# Designing a nanobody against a stress-response A/B barrel protein

Our target was a stress-response A/B barrel domain-containing protein from Actinomycetes.

Target sequence: MIHHTMIVSFEQPLLDTELDHYLADIERVMLDSGLAQSVVTRRHLPIPGEEAIPALIATAIVRVAVTDIDTLAKAFAAPGMHEVIDRWQARHPYKVAWANHEPLA

Starting nanobody, numbered sequentially rather than by an antibody scheme: QWQLVESGGGLVQAGGSLRLSCTASGFTSLIVRMGWYRQTAGNEREWVAFIEKDGSLRYADSVKGRFTISRDNAKNTVYLQMNSLKPEDTAVYYCATVLKIDGILYRYWGQGTPVTVSS

A model of the two together, with the target as the first chain:
């Protein structure tokens, strides 16, 4: 079992409803492929004054569990994943930091 | 405990029909999606048809107009009516569900049922 964790940062603030749609689209494509065993998404919880901290502040976190690394590579190669990424990048530019790792204890 | 039981596969001539069924038992109130995938030898499973918790239906382009997914809420059973079958539809068909448990989406698989379409 391998986890893929994405830390997503939109360049401009999103309405809550737009973020809901983005996370739902990501969940859908990960589940549609049949390659993900589980998917979870979580929103960043803001704190007052965080803008003054010299750090990248994420919009959301996505975690996907897959059997192995080859399975993950196939999931990202899927046309459905490409379509979701292209559509959202065109509407609301964003950056992603990600890591593939063993399950966190 | 959670279980998926599927049935209805078999051998059929091209142009024929089959009806697959899949019954869920266990945490059925947590189900947010039920549907079907298929897999041919040496290939990855590909999705076929889904029914979402809100009743929305989705079909793969290769089966639109020929396959119909439906649900019997009283029996926690999903059906795949497969009409106008082609040799290309030959595969092992898997029932699949998604459950939402404590905010996490989990996928569960049925055992698979073979479907063979002869020319």
């Amino acid at each position: 079992m391998i986890h893929h964790t994405m830390i997503v940062s939109f360049e401009q603030p999103l309405l809550d409803t737009e973020l809901d749609h983005y996370l739902a689209d990501i969940e859908r494509v990960m589940l549609d492929s049949g390659l993900a065993q589980s998917v979870v998404t979580r929103r960043h919880l803001p704190i007052p004054g965080e803008e003054a901290i010299p750090a990248l502040i994420a919009t959301a976190i996505v975690r996907v569990a897959v059997t192995d690394i080859d399975t993950l590579a196939k999931a990202f190669a899927a046309p459905g994943m490409h379509e979701v990424i292209d559509r959202w990048q065109a509407r609301h530019p964003y950056k992603v930091a990600w890591a593939n790792h063993e399950p966190l204890a | 405990q959670w279980q998926l039981v599927e049935s209805g596969g078999g051998l059929v001539q091209a142009g024929g029909s089959l009806r697959l069924s899949c019954t869920a038992s266990g945490f059925t109130s947590l189900i947010v999606r039920m549907g079907w995938y298929r897999q041919t030898a040496g290939n990855e499973r590909e999705w076929v048809a889904f029914i979402e918790k809100d009743g929305s239906l989705r079909y793969a382009d290769s089966v639109k107009g020929r396959f119909t997914i439906s649900r019997d809420n009283a029996k926690n059973t999903v059906y795949l009516q497969m009409n106008s079958l082609k040799p290309e539809d030959t595969a092992v068909y898997y029932c699949a569900t998604v459950l939402k448990i404590d905010g996490i989406l989990y996928r569960y698989w049925g055992q698979g049922t073979p479907v063979t379409v002869s020319s």

Every structure here was predicted and every binding outcome computed from those predictions; nothing was measured.

## Trial 1: Asp102Gln + Leu105Asn

We began in the nanobody's CDR3 loop with Asp102Gln + Leu105Asn, and computed binding went down sharply. Leu105 had rested against Glu27 and Leu31 on a target helix. Asparagine kept the backbone pairing with target Val39 but lost Glu27, while Gln102 gained a backbone hydrogen bond to target Arg42. A polar amide may have covered the helix less well than leucine, though neither substitution was tested alone.

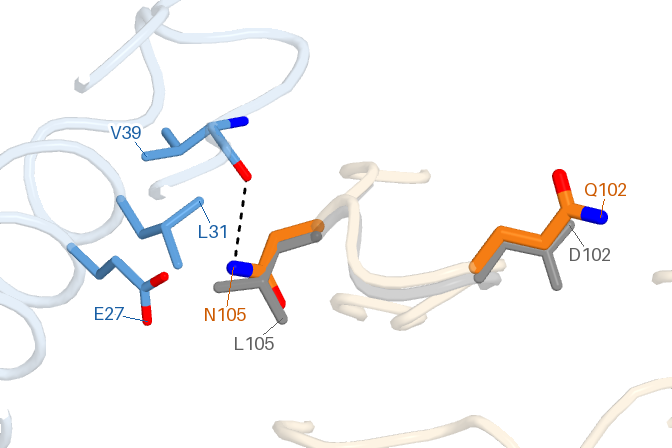
Leu105Asn and Asp102Gln, with old side chains in gray, new ones in orange, and target Glu27, Leu31 and Val39 in blue. The close-ups each come from a single predicted structure, whose polar contacts are dashed; the description keeps to bonds found in a majority of the models.

## Trial 2: Tyr106Asn

One position along, Tyr106Asn was predicted to improve binding. The tyrosine had leaned on Ser38 in a target strand, whereas asparagine only grazed Gln37 and Ser38. Less contact does not readily explain a gain, although the bulky ring may have fitted awkwardly beside the strand. This design became the parent sequence, the one on which further substitutions were made.

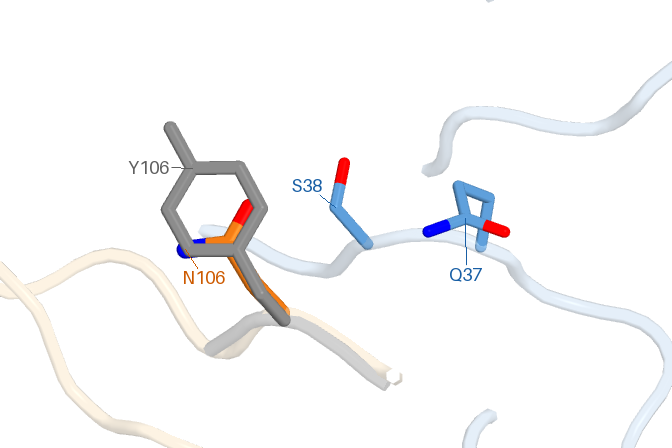
Tyr106Asn beside target Gln37 and Ser38.

## Trial 3: Arg107Asn

With Arg107Asn, also in CDR3, predicted affinity was essentially unchanged. Arginine had lain against target Leu31 and Gly34 and hydrogen-bonded to the backbone of Leu31 and Ala36. Asparagine kept only the Ala36 bond and the backbone pairing with target Gln37, while the nanobody's Trp47 settled against target Asp32, perhaps compensating. The parent sequence kept its arginine.

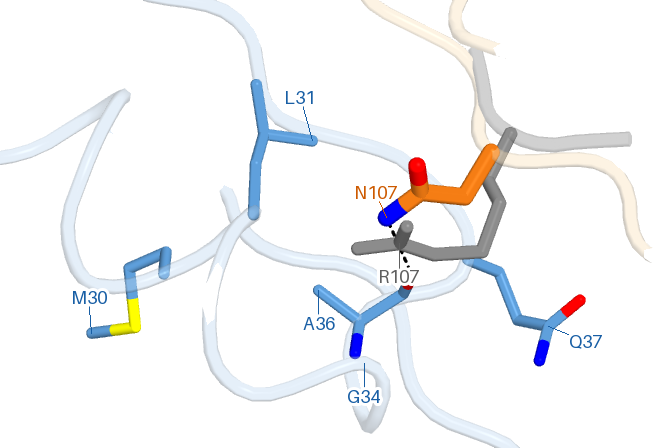
Arg107Asn with target Leu31, Gly34, Ala36 and Gln37.

## Trial 4: Arg58Tyr + Arg107Ala

The pair Arg58Tyr + Arg107Ala ranked far worse. In CDR2, Arg58 had formed a salt bridge with target Asp32 while lying against the like-charged target Arg28. Tyrosine lost the bridge and merely brushed Arg28, and the nanobody's Phe50 came away from Asp32. Ala107 retained just the backbone bond to target Gln37. Either substitution could have contributed.

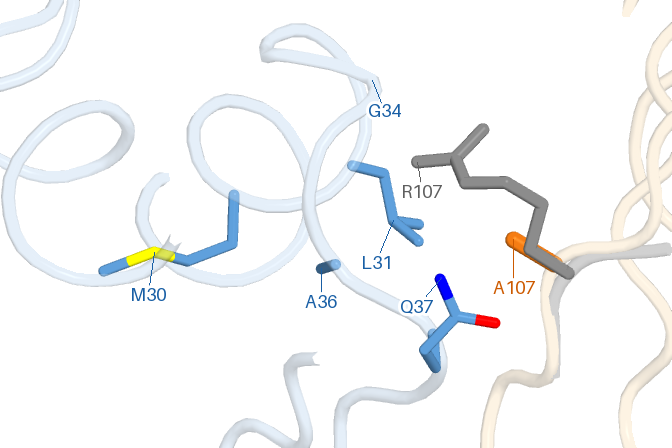
Arg107Ala near target Leu31, Gly34, Ala36 and Gln37.

## Trial 5: Gly103Val

Next came Gly103Val in CDR3, and the predicted effect was strongly negative. Glycine had made only glancing contact with target Val40 and Arg42, yet the valine variant could not be placed reliably on the target. Why might so small a residue matter? Glycine permits backbone turns that a branched side chain resists, so the loop may have needed that freedom, or simply lacked room.

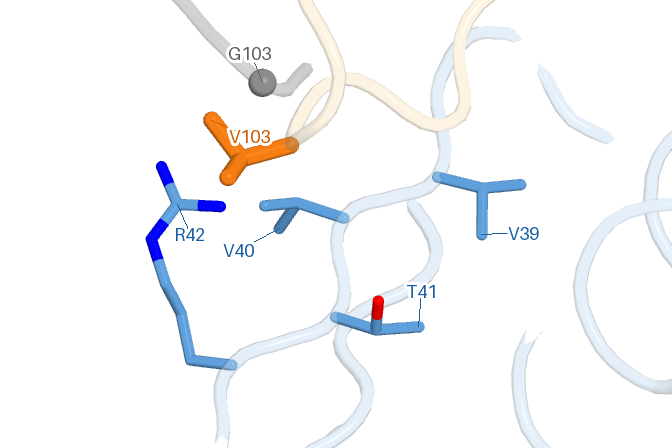
Gly103Val, laid onto the earlier design's pose, with target Val39, Val40, Thr41 and Arg42.

## Trial 6: Asp102Glu + Arg107Trp

For Asp102Glu + Arg107Trp, predicted affinity was much lower. In the parent sequence, Asp102 had a backbone hydrogen bond with target Arg42, and Arg107 reached the spot where the target helix runs into a loop. The variant had no dependable binding geometry, so we could not read its contacts. A rigid indole might have crowded that spot, but the longer acid could also have been responsible.

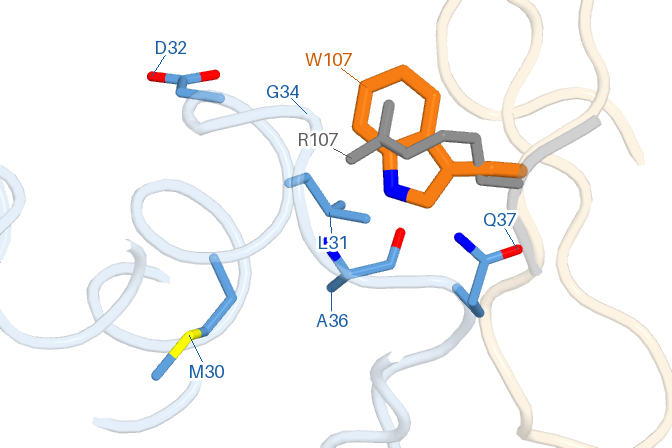
Arg107Trp with target Leu31, Asp32, Gly34, Ala36 and Gln37.

## Trial 7: Arg58Lys + Arg107Gln

Together, Arg58Lys + Arg107Gln were predicted to impair binding. Lys58 preserved the salt bridge to target Asp32 and stayed near the positive charge of Arg28, but no longer nestled against it. Gln107 still bonded to the target backbone at Leu31 and Gln37, while giving up the Ala36 bond and the close fit against Leu31 and Gly34. Looser packing at either site may have been the cost.

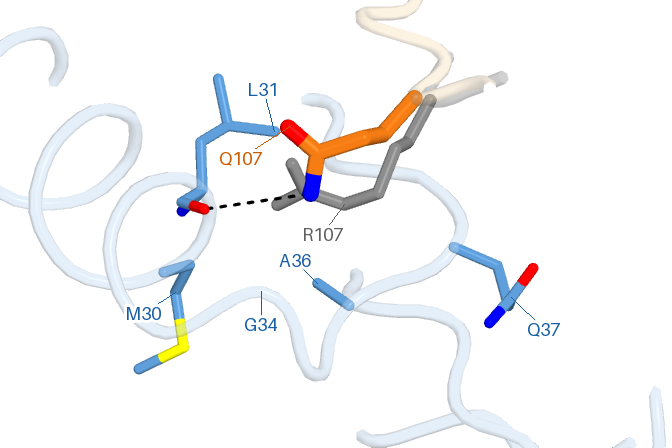
Arg107Gln alongside target Leu31, Gly34, Ala36 and Gln37.

## Trial 8: Phe50Asn + Val98Tyr

Computed binding went down steeply with Phe50Asn + Val98Tyr. Phe50 in CDR2 had touched target Asp32, and Val98 in CDR3 had met target Leu31. After the change, no trustworthy arrangement of the complex emerged. One hydrophobic side chain had become small and polar and the other much larger, so either could have spoiled the fit against the helix.

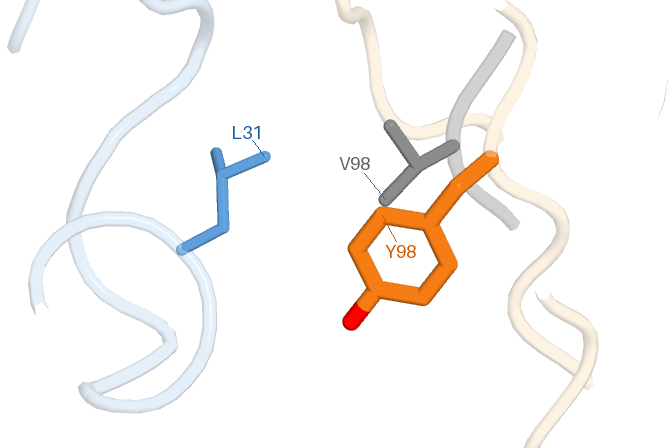
Val98Tyr next to target Leu31.

## Trial 9: Phe50Arg + Arg58Ser

Phe50Arg + Arg58Ser, which in effect moved an arginine within CDR2, ranked far worse. Arg50 took over the salt bridge with target Asp32, along with the proximity to Arg28. Ser58 made no lasting contact, and the nanobody's Arg107 lost its bond to the backbone of target Ala36. A bridge from a different position apparently could not replace the original arrangement of ring and charge.

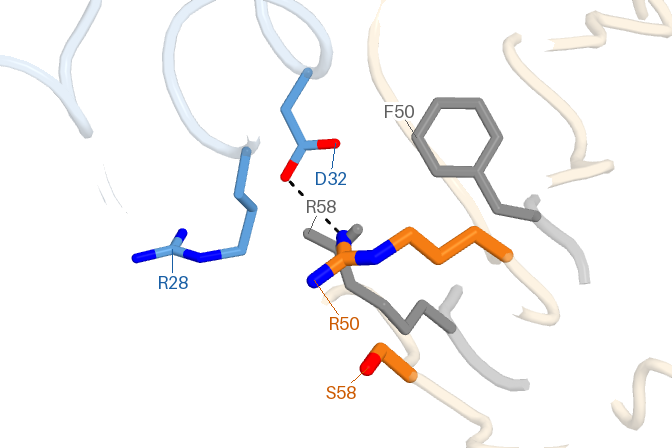
Phe50Arg and Arg58Ser with target Arg28 and Asp32.

## Trial 10: Arg58Lys + Arg107Asn

The combination Arg58Lys + Arg107Asn had a strongly negative predicted effect. Lysine again bridged to target Asp32 without resting on Arg28, and Asn107 now held only the backbone pairing with target Gln37. Recall that Arg107Asn alone had been neutral in this same parent sequence. That pointed to lysine as a poor stand-in for Arg58, at least alongside Asn107, despite its matching charge.

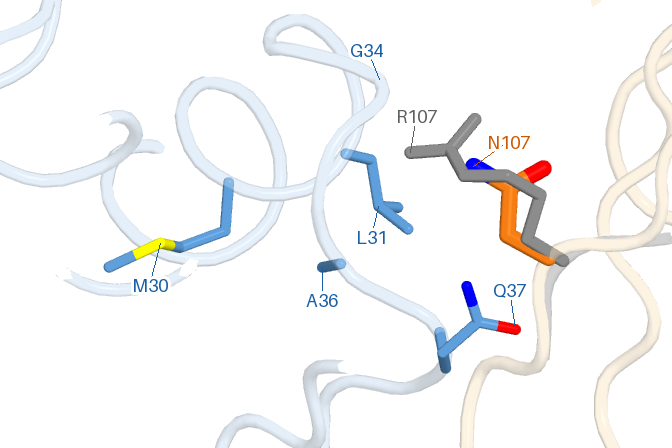
Arg107Asn among target Leu31, Gly34, Ala36 and Gln37.

## Trial 11: Val98Ile + Ile104Val

Back in CDR3, Val98Ile + Ile104Val gave higher predicted affinity. The partners stayed the same: position 98 sat against target Leu31, and position 104 against target Val40. One side chain gained a carbon and the other lost one, which plausibly refined the hydrophobic fit, though we could not divide the credit. Both joined Asn106 in the parent sequence.

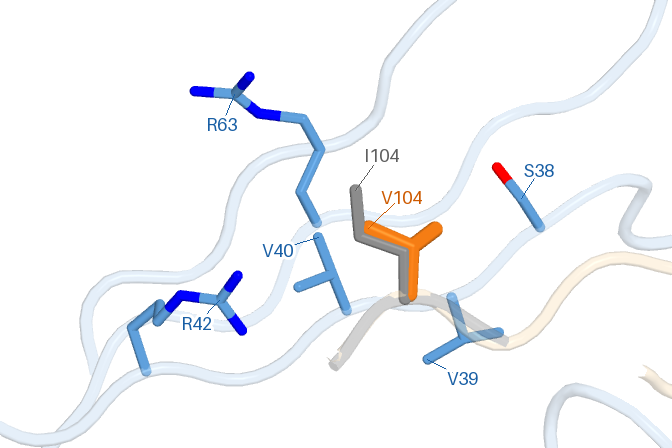
Ile104Val with target Ser38, Val39, Val40, Arg42 and Arg63.

## Trial 12: Phe50Met + Arg107Lys

With Phe50Met + Arg107Lys, computed binding went down. Methionine did not maintain the ring's contact with target Asp32. Lys107 kept its interactions with target Leu31 and the backbone pairing with Gln37, but lost the Ala36 bond and the packing against Gly34 and Gln37. The interface thinned at both sites, leaving the main cause open.

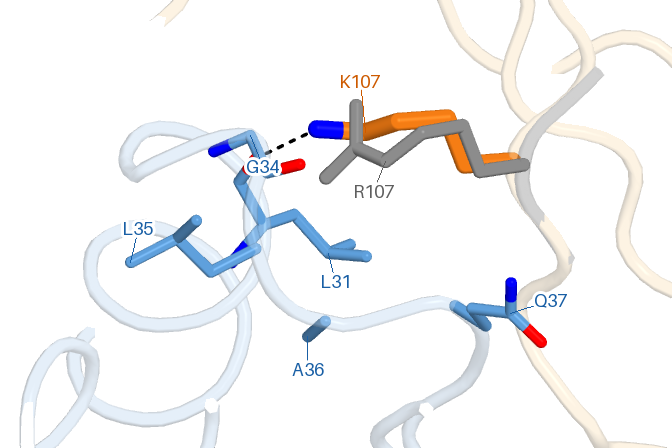
Arg107Lys near target Leu31, Gly34, Leu35, Ala36 and Gln37.

## Trial 13: Arg58Asp + Asn106Tyr

Arg58Asp + Asn106Tyr was predicted to impair binding severely. Asp58 formed a salt bridge with target Arg28 in place of the one to Asp32, and the restored Tyr106 returned to target Ser38. The nanobody's Tyr37 lost its hydrogen bond to Asp32, Phe50 lost its contact there, and Arg33 came near the like charge of Arg28. Pairing with Arg28 seemed a poor trade for the network around Asp32, although undoing the earlier gain at 106 probably contributed too.

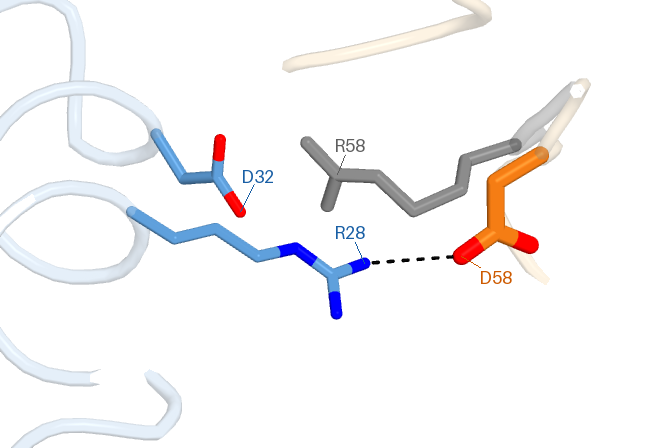
Arg58Asp with target Arg28 and Asp32.

## Trial 14: Arg58Ser

On its own, Arg58Ser ranked worse. Serine had no persistent contact with the target, so the Asp32 salt bridge and the packing against Arg28 disappeared. The nanobody's Arg107 also stopped pressing on target Gln37. Here position 58 was isolated, and the result suggested that arginine's reach and charge outweighed any repulsion from Arg28.

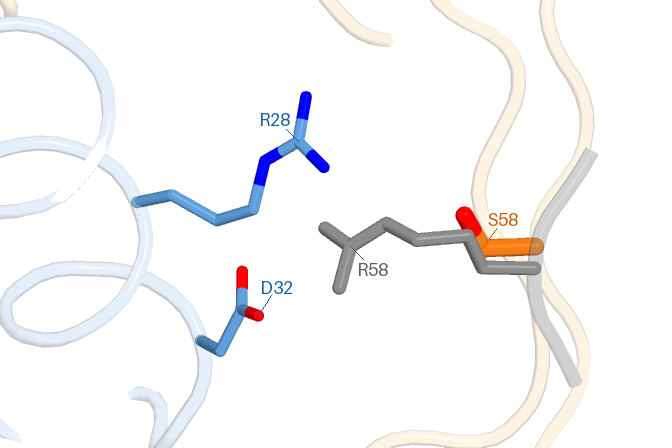
Arg58Ser beside target Arg28 and Asp32.

## Trial 15: Asp102Tyr

Predicted affinity was lower after Asp102Tyr. The backbone hydrogen bond to target Arg42 survived, so the contacts did not explain the decline. A small, negatively charged side chain may have suited the loop or the nearby arginine better than an aromatic ring, but that remained conjecture.

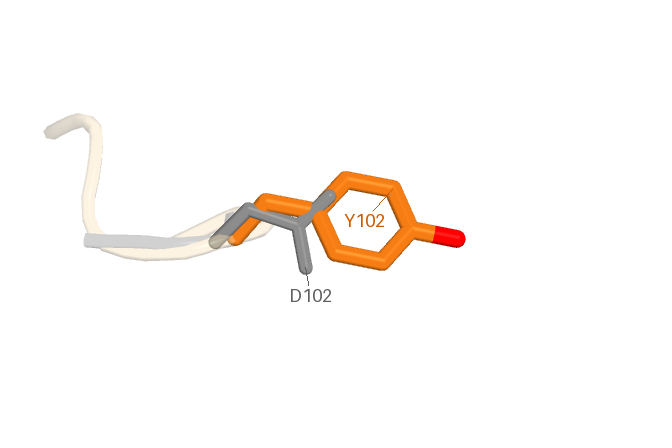
Asp102Tyr, with no target residue close enough to be drawn.

## Trial 16: Asp102Gly + Arg107Phe

For Asp102Gly + Arg107Phe, the predicted effect was large and negative. The original residues had engaged target Arg42 and the stretch from Leu31 to Gln37, but the variant's placement was too uncertain to interpret. This echoed trial 6, where an aromatic residue at 107 also accompanied the loss of Asp102. The ring may have fitted poorly, or glycine may have loosened the loop.

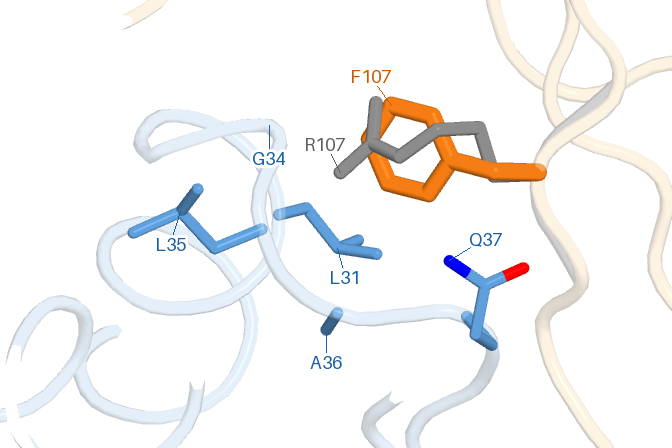
Arg107Phe with target Leu31, Gly34, Leu35, Ala36 and Gln37.

## Trial 17: Glu52Tyr + Arg107Met

With Glu52Tyr + Arg107Met, computed binding went up. Met107 gave up arginine's side-chain hydrogen bonds but still lay against target Leu31 and paired with the Gln37 backbone, while the nanobody's Trp47 gained contact with target Asp32. A flexible, nonpolar chain plausibly suited Leu31. Position 52 in CDR2 had no consistent target contact before or after, but could have acted indirectly, so neither substitution earned sole credit. Both were carried forward.

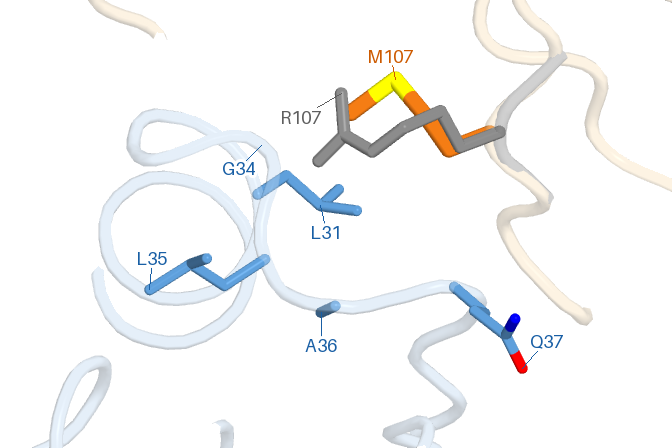
Arg107Met alongside target Leu31, Gly34, Leu35, Ala36 and Gln37.

## What the target asked of a binder

The best design came from trial 17. It carried Glu52Tyr + Val98Ile + Ile104Val + Tyr106Asn + Arg107Met, ranked far better than the starting nanobody, and had a confidently predicted interface.

Final sequence: QWQLVESGGGLVQAGGSLRLSCTASGFTSLIVRMGWYRQTAGNEREWVAFIYKDGSLRYADSVKGRFTISRDNAKNTVYLQMNSLKPEDTAVYYCATILKIDGVLNMYWGQGTPVTVSS

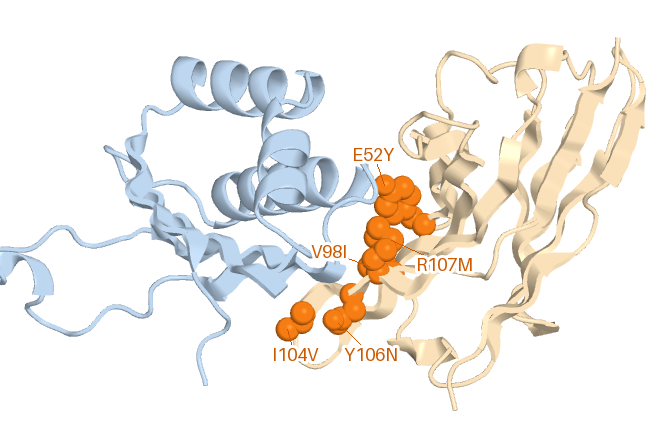
The whole final complex, with the target in pale blue, the nanobody in pale orange, and side chains that differ from the start as orange spheres.

The predictions favored a CDR3 that paired with the target strand, backbone to backbone, from nanobody positions 105 and 107 to target Val39 and Gln37. Medium-sized nonpolar side chains completed that fit: Ile98, Leu105 and Met107 gathered around target Leu31, and Val104 met target Val40. Within the loop, the preferences were aspartate at 102, glycine at 103, and asparagine over tyrosine at 106.

They also favored surrounding target Asp32, with salt bridges from the nanobody's Arg33 and Arg58 and aromatic contacts from framework Tyr37 and Trp47. Framework Glu44 paired with target Lys74 and Trp109 covered target Gly34, although of these supporting positions only 58 was ever varied.

What did the predictions discourage? The clearest cases, each tested alone, were serine at 58, tyrosine at 102 and valine at 103. Paired substitutions also cautioned against aromatic rings at 98 or 107, a polar residue at 105, and replacing Phe50, even though its contact was absent from the final interface. Every design that gave up Arg58 ranked worse, even with lysine in its place, so the predictions favored keeping that arginine within reach of Asp32.